# Design review: a minibinder against a bacterial NYN domain-containing protein

The target is an NYN domain-containing protein from bacteria.

Target sequence: MANLLYVDNSNVWIEGMHVAAFASGMVPDVWTAVKGNVCDHSWKLDFGKLFQFAGGEKAEVRKAALFGSRPPKNDSLWVAAQKNGFEVTTYDRNVANAEKKIDTDIVATMIEDSYEILQPGDEVTLVSGDSDYVPAIEKLKKRGIAVHVVFWKHAARELKEAASTFTELDPYLDHLKR

Starting binder sequence: AREIWMRILPLMSEARQLRRRKDKLQKQNVAAVAAFGPGAARSPDAKRRDAEAEVIEEQMRQTLARALEVAAEPDQ

Computed backbone of the complex, before any changes:
Amino acid sequence: MANLLYVDNSNVWIEGMHVAAFASGMVPDVWTAVKGNVCDHSWKLDFGKLFQFAGGEKAEVRKAALFGSRPPKNDSLWVAAQKNGFEVTTYDRNVANAEKKIDTDIVATMIEDSYEILQPGDEVTLVSGDSDYVPAIEKLKKRGIAVHVVFWKHAARELKEAASTFTELDPYLDHLKR
Amino acid sequence: AREIWMRILPLMSEARQLRRRKDKLQKQNVAAVAAFGPGAARSPDAKRRDAEAEVIEEQMRQTLARALEVAAEPDQ
Repeated sequence: MANLLYVDNSNVWIEGMHVAAFASGMVPDVWTAVKGNVCDHSWKLDFGKLFQFAGGEKAEVRKAALFGSRPPKNDSLWVAAQKNGFEVTTYDRNVANAEKKIDTDIVATMIEDSYEILQPGDEVTLVSGDSDYVPAIEKLKKRGIAVHVVFWKHAARELKEAASTFTELDPYLDHLKR
Repeated sequence: AREIWMRILPLMSEARQLRRRKDKLQKQNVAAVAAFGPGAARSPDAKRRDAEAEVIEEQMRQTLARALEVAAEPDQ
């Protein structure tokens, strides 16, 4: 059984800072942080902990891909992700529609990998909250490939409904911190 | 903090293993329908697998609930 892990780093990290802003009392609820772009920048995601939580041990995950945007220009961040088992792809956030390009590339990679690596009965774990993934999830599921989504509670409802399983990160916020 | 994290991880692993067992039972029912037609979904074997899957689903809920309890413990 193959298990592939895909992480939209900017999505999970930024939204994690919104959850942290709510948890630290900066806003009355998460949606206020999202709408106002209120971030607790003292909360920093631990890539190794995320890998272990979402995917399990490195030996259990055949491929782990993390998609990040620049900045940060701090190469040590991406090296840390690589050391924790991720294949890292980075994008320049200053290019127009960078977020849509990241989502599109993750979808294309998941679909390509599903034909090259996966068989019916295999599984994908996706760490993203965007409803743009719903059509890809539905196509994978039609081929007998389970798609497990791990994200914050405020992920798109349509994404949570489409996923084979959905696991909330919110109770583990402080534990996922560096 | 690391001690709590090291207790959370095995619970998440257990939940994944239970999920995989449940998924296998469901795939066996799908395979039976493909091989023998829709009536196979109501066979004694399919009903037995459905009952087992329900037990596993409850075990998964209990395991995840335990992970939430551990996550909420004060950090010492």

Every binding outcome here is computed from predicted structures, and nothing is measured.

## 1. I8Y/R16H

Both substitutions fall in the binder's first helix, where Ile8 rests against target Tyr172 and His175, and Arg16 hydrogen-bonds to the backbone of target Phe53. The candidate comes out far behind the starting design in the prediction. No reliable bound arrangement emerges. Tyrosine may crowd its neighbours and histidine may fall short of the backbone, but the two effects cannot be separated here.

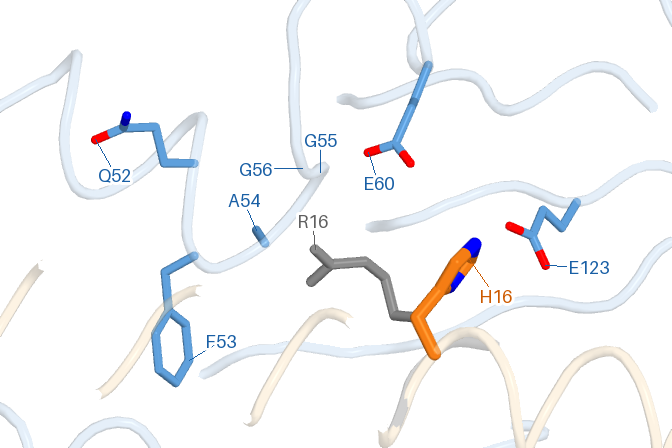
R16H overlaid on the earlier pose near target Gln52, Phe53 and Ala54, with the old side chain gray, the new one orange and target residues blue. Throughout, dashed lines are the polar contacts of just the one model drawn; the text counts only contacts that most of the models share.

## 2. R20K

Binder Arg20, further along helix 1, lies against target Met1 and forms a salt bridge with target Glu123. With lysine in its place, predicted binding is sharply reduced relative to the start. The binder's placement becomes uncertain. Since lysine keeps the positive charge, the site probably depends on arginine's reach or on its flat guanidinium group, which can engage both oxygens of a carboxylate.

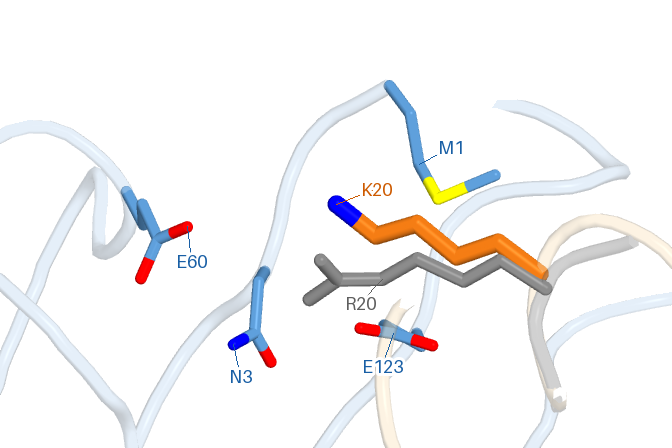
R20K superimposed on the earlier pose, with target Met1, Asn3, Glu60 and Glu123.

## 3. W5T/L64F

Binder Trp5, in helix 1, nestles among target Lys49, Phe53, His175 and Leu176 and hydrogen-bonds to target Gln52. Binder Leu64, in helix 3, has no consistent contact with the target. Together the substitutions are predicted to impair binding severely, and the start remains the best design so far. There is no dependable complex to inspect. Losing the large indole ring is a plausible cause, although this pair alone cannot establish it.

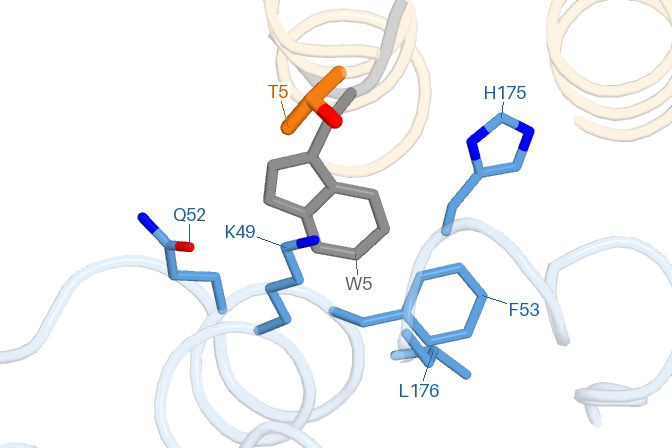
W5T on the earlier pose, among target Lys49, Gln52, Phe53, His175 and Leu176.

## 4. R19H

In helix 1, binder Arg19 makes a salt bridge with target Glu123, and both leans on and hydrogen-bonds to target His148. The histidine candidate falls far behind the start in the prediction. It has no well-defined position on the target. One reading is that the short, polar ring gives up arginine's interactions without supplying enough in return.

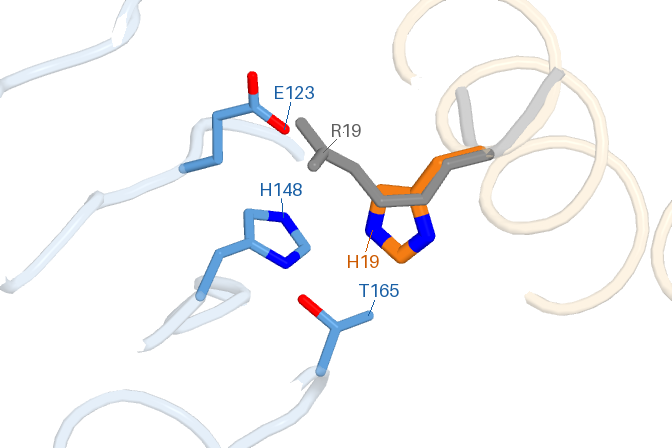
R19H overlaid on the earlier pose, beside target Glu123, His148 and Thr165.

## 5. R20S/A71Y

This candidate shortens binder Arg20, the partner of target Met1 and Glu123. It also enlarges binder Ala71 in helix 3, which touches target Tyr172 and hydrogen-bonds through its backbone to target His175. Predicted binding drops far below that of the start, with no trustworthy docking. Serine cannot form the salt bridge, and tyrosine may not fit where alanine does, so either or both could be responsible.

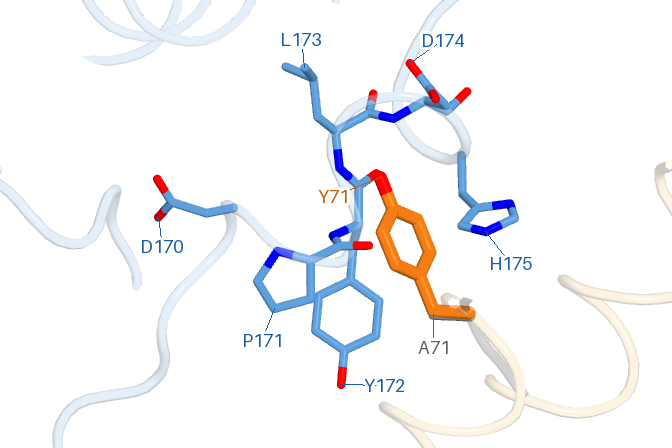
A71Y placed on the earlier pose, along the target stretch from Asp170 to His175.

## 6. R16T

Threonine replaces binder Arg16, the helix 1 residue that hydrogen-bonds to the backbone of target Phe53. This substitution is predicted to impair binding greatly compared with the start. The new contacts cannot be read reliably. Threonine is probably too short to reach that backbone, and its branched side chain is also less suited to a helix.

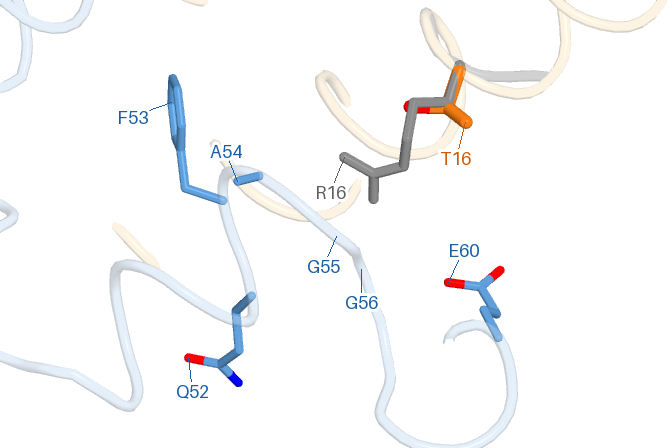
R16T set on the earlier pose, near target Gln52 through Gly56 and Glu60.

## 7. A67M

Binder Ala67, in helix 3, only grazes target Tyr172, and here it becomes methionine. The candidate comes out far behind the starting design in the prediction. No convincing binding mode appears. A light contact need not mean there is room to fill, and the longer side chain may crowd the target's tyrosine or disturb the binder's own helices.

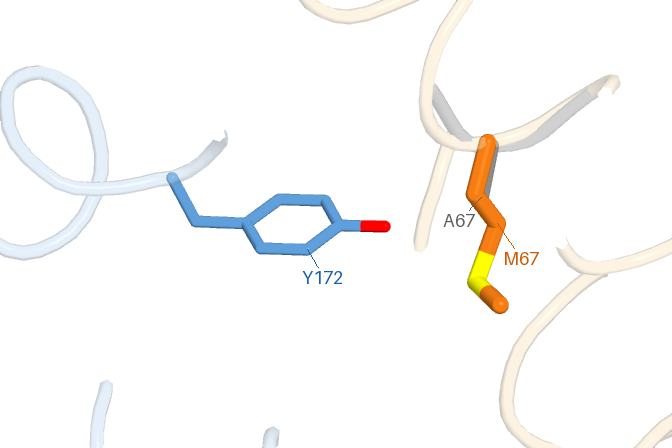
A67M superimposed on the earlier pose, next to target Tyr172.

## 8. R16K

Binder Arg16, with its hydrogen bond to the backbone of target Phe53, is exchanged for lysine, another long, positive residue. Against the start, predicted binding is greatly reduced. The model leaves the binder's position unresolved. Histidine, threonine and lysine have now all appeared here in poor candidates, the last two alone, which suggests that arginine's length and hydrogen-bonding geometry matter beyond its charge.

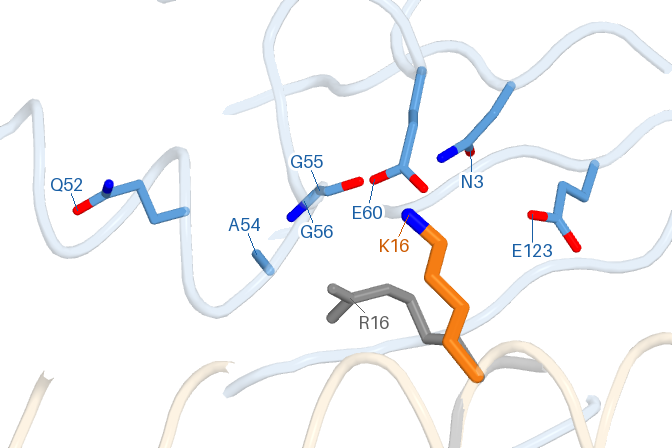
R16K on the earlier pose, with target residues including Gln52, Ala54, Glu60 and Glu123.

## 9. W5T

W5T now appears alone, removing the binder ring that contacts target Lys49, Gln52, Phe53, His175 and Leu176. The prediction puts this candidate far behind the start and yields no credible complex. W5T is therefore enough for a large loss without L64F, whose own effect remains unknown. Threonine presumably covers too little of the broad, largely nonpolar patch that tryptophan occupies.

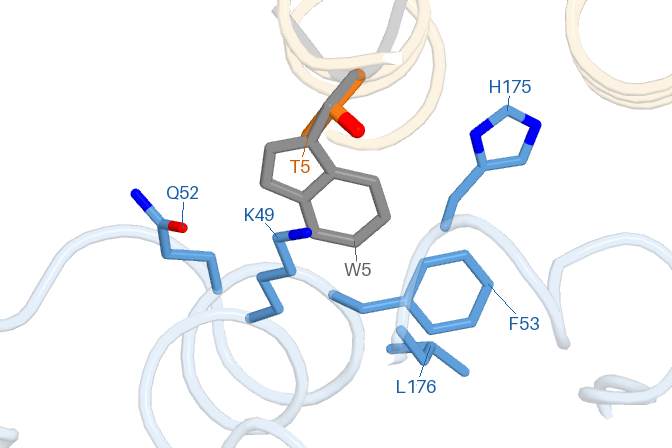
W5T alone, overlaid on the earlier pose with target Lys49, Gln52, Phe53, His175 and Leu176.

## 10. L9F/D23E

In helix 1, binder Leu9 lies against target Gln52, while binder Asp23 sits near the like charge of target Glu123. The double substitution is predicted to impair binding heavily, so the start is retained. The bound geometry is too uncertain to assign a cause. Phenylalanine could be too bulky, and the longer glutamate could bring the negative charges closer together.

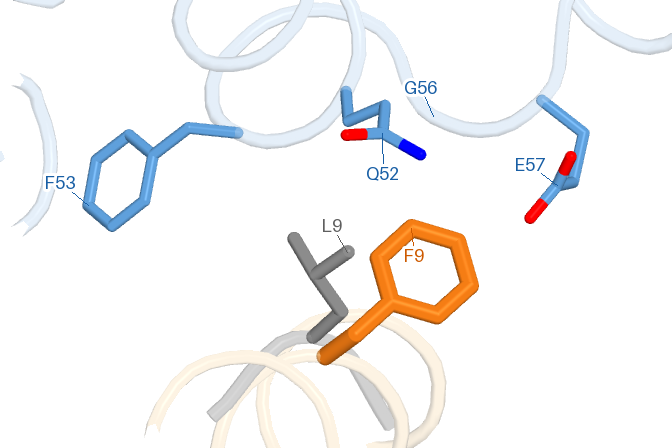
L9F placed on the earlier pose, near target Gln52, Phe53, Gly56 and Glu57.

## 11. I8T/M12F

These binder positions lie one turn apart on helix 1, with Ile8 contacting target Tyr172 and His175, and Met12 contacting target Phe53. Predicted binding is much reduced from the start. The binder finds no clear seat on the target. Threonine offers less nonpolar surface and phenylalanine is less adaptable than methionine, so either might spoil the fit against the target's aromatic residues.

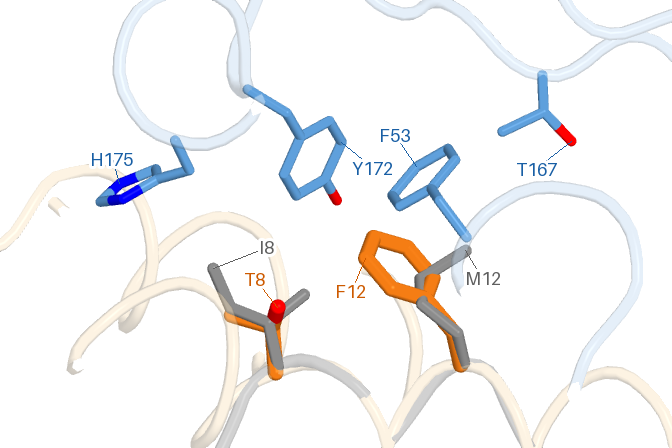
I8T/M12F set on the earlier pose, with target Phe53, Thr167, Tyr172 and His175.

## 12. R20D

Aspartate reverses the charge of binder Arg20, which touches target Met1 and pairs with target Glu123. In the prediction, the candidate ends up far behind the start, without a reliable placement. Repulsion from the target's glutamate may contribute. Because lysine also fares badly, the broader explanation is probably the loss of arginine's particular shape and reach.

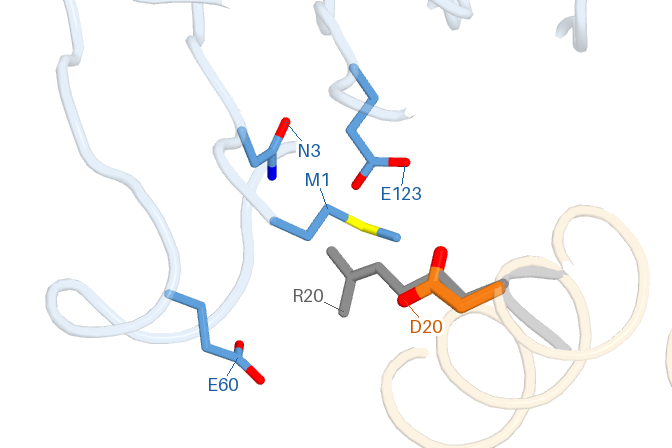
R20D overlaid on the earlier pose, beside target Met1, Asn3, Glu60 and Glu123.

## 13. A1S/R19F

Binder Ala1, in the loop at the start of the chain, makes no lasting target contact. Binder Arg19 holds a salt bridge to target Glu123, along with packing and a hydrogen bond to target His148. This candidate comes out far ahead of the start in the prediction and becomes the best design so far, with both substitutions carried forward.

Binder Phe19 spreads over target Ala146, His148, Ser164 and Thr165, while binder Ser1 just brushes target His175. Elsewhere, binder Arg20 gains packing against target Glu123, binder Lys27 reaches target Gly144, and binder Asp23 is no longer close to target Glu123. The patch seems to suit a large, nonpolar ring better than arginine or the smaller, more polar histidine. The contacts point toward R19F, but neither substitution is tested alone, so the gain belongs to the pair.

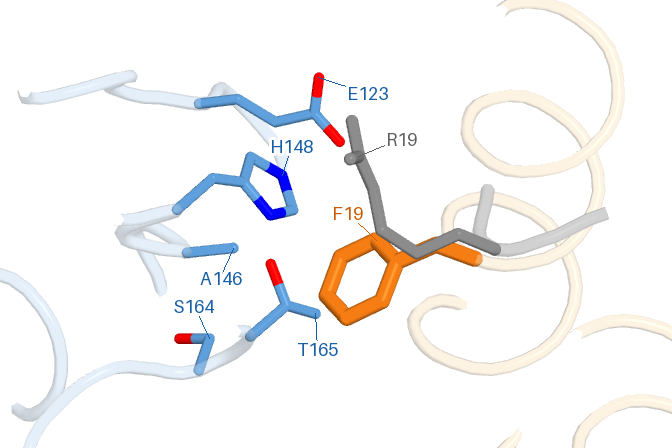
R19F with target Glu123, Ala146, His148, Ser164 and Thr165.

## 14. L9K

On the A1S/R19F design, lysine replaces binder Leu9, which rests on target Gln52 from helix 1. Predicted binding is strongly reduced, and leucine stays. No dependable arrangement of the two chains results. A flexible, charged side chain may pack less well than compact leucine, a preference for shape that would also be consistent with the L9F/D23E result.

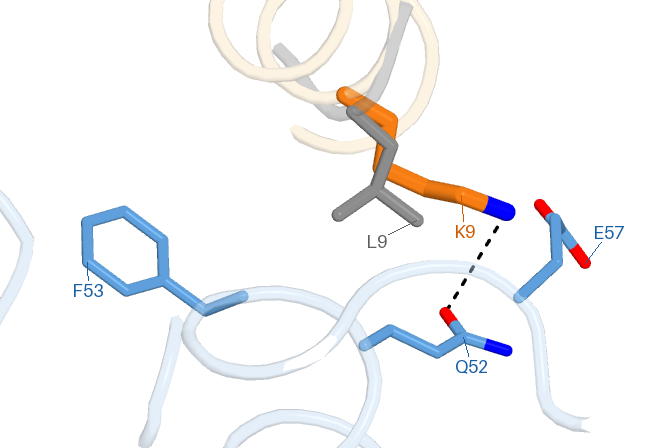
L9K near target Gln52, Phe53 and Glu57.

## 15. L68E

Binder Leu68, in helix 3, sits against target Pro171 and Tyr172. Changing it to glutamate is predicted to improve binding over A1S/R19F, making A1S/R19F/L68E the best design so far.

Binder Glu68 keeps the contact with target Pro171 and makes a backbone hydrogen bond to target Tyr172. It also lies near target Glu168, where like charges would normally be a cost. A small shift that permits the hydrogen bond may outweigh the repulsion, but the contacts do not fully explain the gain.

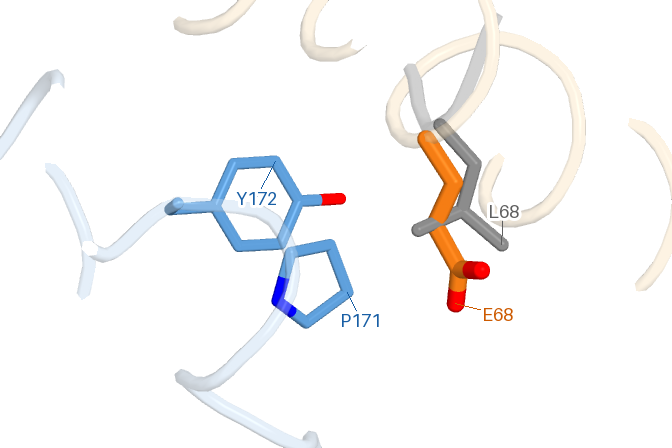
L68E beside target Pro171 and Tyr172.

## 16. T63I

Binder Thr63, in helix 3, has no persistent contact with the target and is changed to isoleucine. The candidate lands far behind the best design so far in the prediction and is set aside. Ile63 makes no regular target contact either, so the interface offers no explanation. An effect on the packing of the binder's own helices is possible.

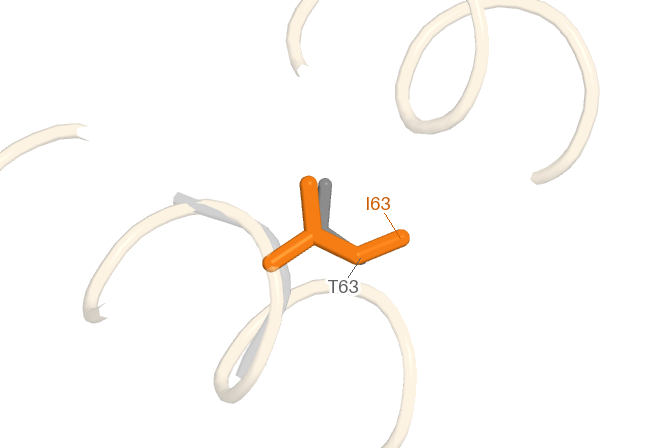
T63I with the old binder overlaid on the new pose and no target residue near enough to draw.

## 17. A67V

In the best design so far, binder Ala67 rests against target Tyr172, and valine adds two methyl groups at this helix 3 position. The substitution is predicted to impair binding severely and is not kept. Where the binder sits becomes unclear. Together with A67M, this suggests that the close approach to the target's tyrosine leaves room for only a small side chain.

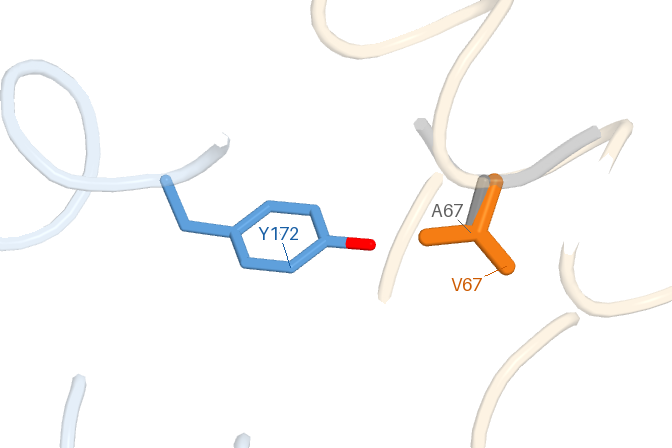
A67V next to target Tyr172.

## 18. W5E

Glutamate takes the place of binder Trp5, which lies among target Lys49, Phe53, His175 and Leu176 and hydrogen-bonds to target Gln52. Predicted binding is greatly reduced relative to the best design so far.

Binder Glu5 holds no stable target contact. Binder Arg16 also shifts, trading the backbone of target Phe53 for that of Ala54, and gaining a salt bridge to target Glu123 and packing against target His148. These additions apparently cannot make up for the missing ring, in line with W5T.

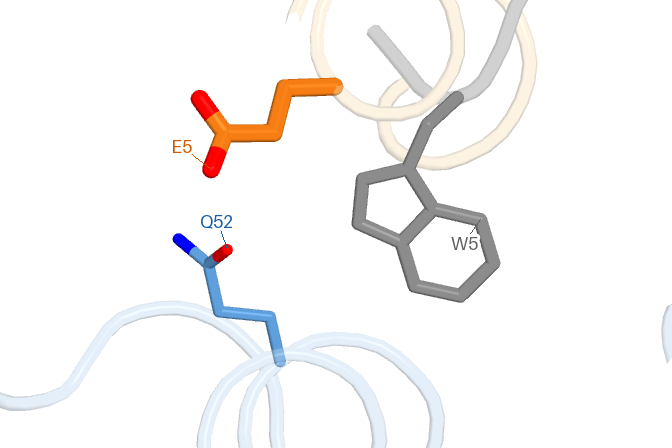
W5E near target Gln52, with the old binder superimposed on the new pose.

## The best design overall

The best design is candidate 15, which carries A1S/R19F/L68E. It comes out far ahead of the start in the prediction, and its interface is modelled with confidence.

Final binder sequence: SREIWMRILPLMSEARQLFRRKDKLQKQNVAAVAAFGPGAARSPDAKRRDAEAEVIEEQMRQTLARAEEVAAEPDQ

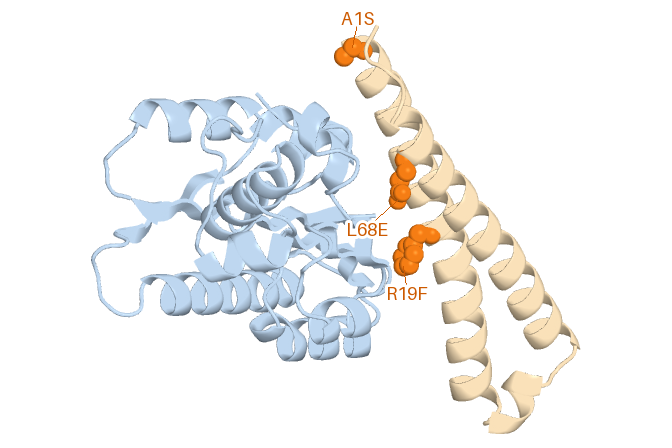
The whole final complex, with the target pale blue, the binder pale orange and the side chains changed by A1S/R19F/L68E as orange spheres.

## What this target wants from a binder

The predictions favor an interface carried mainly by binder helix 1. Near its beginning, they favor tryptophan at position 5, covering target Lys49, Phe53, His175 and Leu176. Binder Ile4, Ile8, Leu9 and Met12 extend this nonpolar face, though of these only Leu9 is tested alone.

Further along, they favor arginine at binder position 16 for the backbone of target Phe53, and at position 20 for target Met1 and Glu123. Even lysine is a poor replacement at either. At binder position 19 they favor phenylalanine against the patch around target His148, with the caveat that it appears only alongside Ser1.

On binder helix 3, they favor alanine at position 67 against target Tyr172, and possibly at 71, where the evidence comes from a double substitution. Glutamate is preferred to leucine at binder position 68, despite the nearby target Glu168.

The changes to avoid, on these predictions, are removing the binder's Trp5 ring, shortening Arg16 or Arg20, placing lysine at 9 or histidine at 19, and adding bulk at 67. Binder Thr63 is also worth keeping, since a substitution there carries a large predicted cost even without steady contact with the target.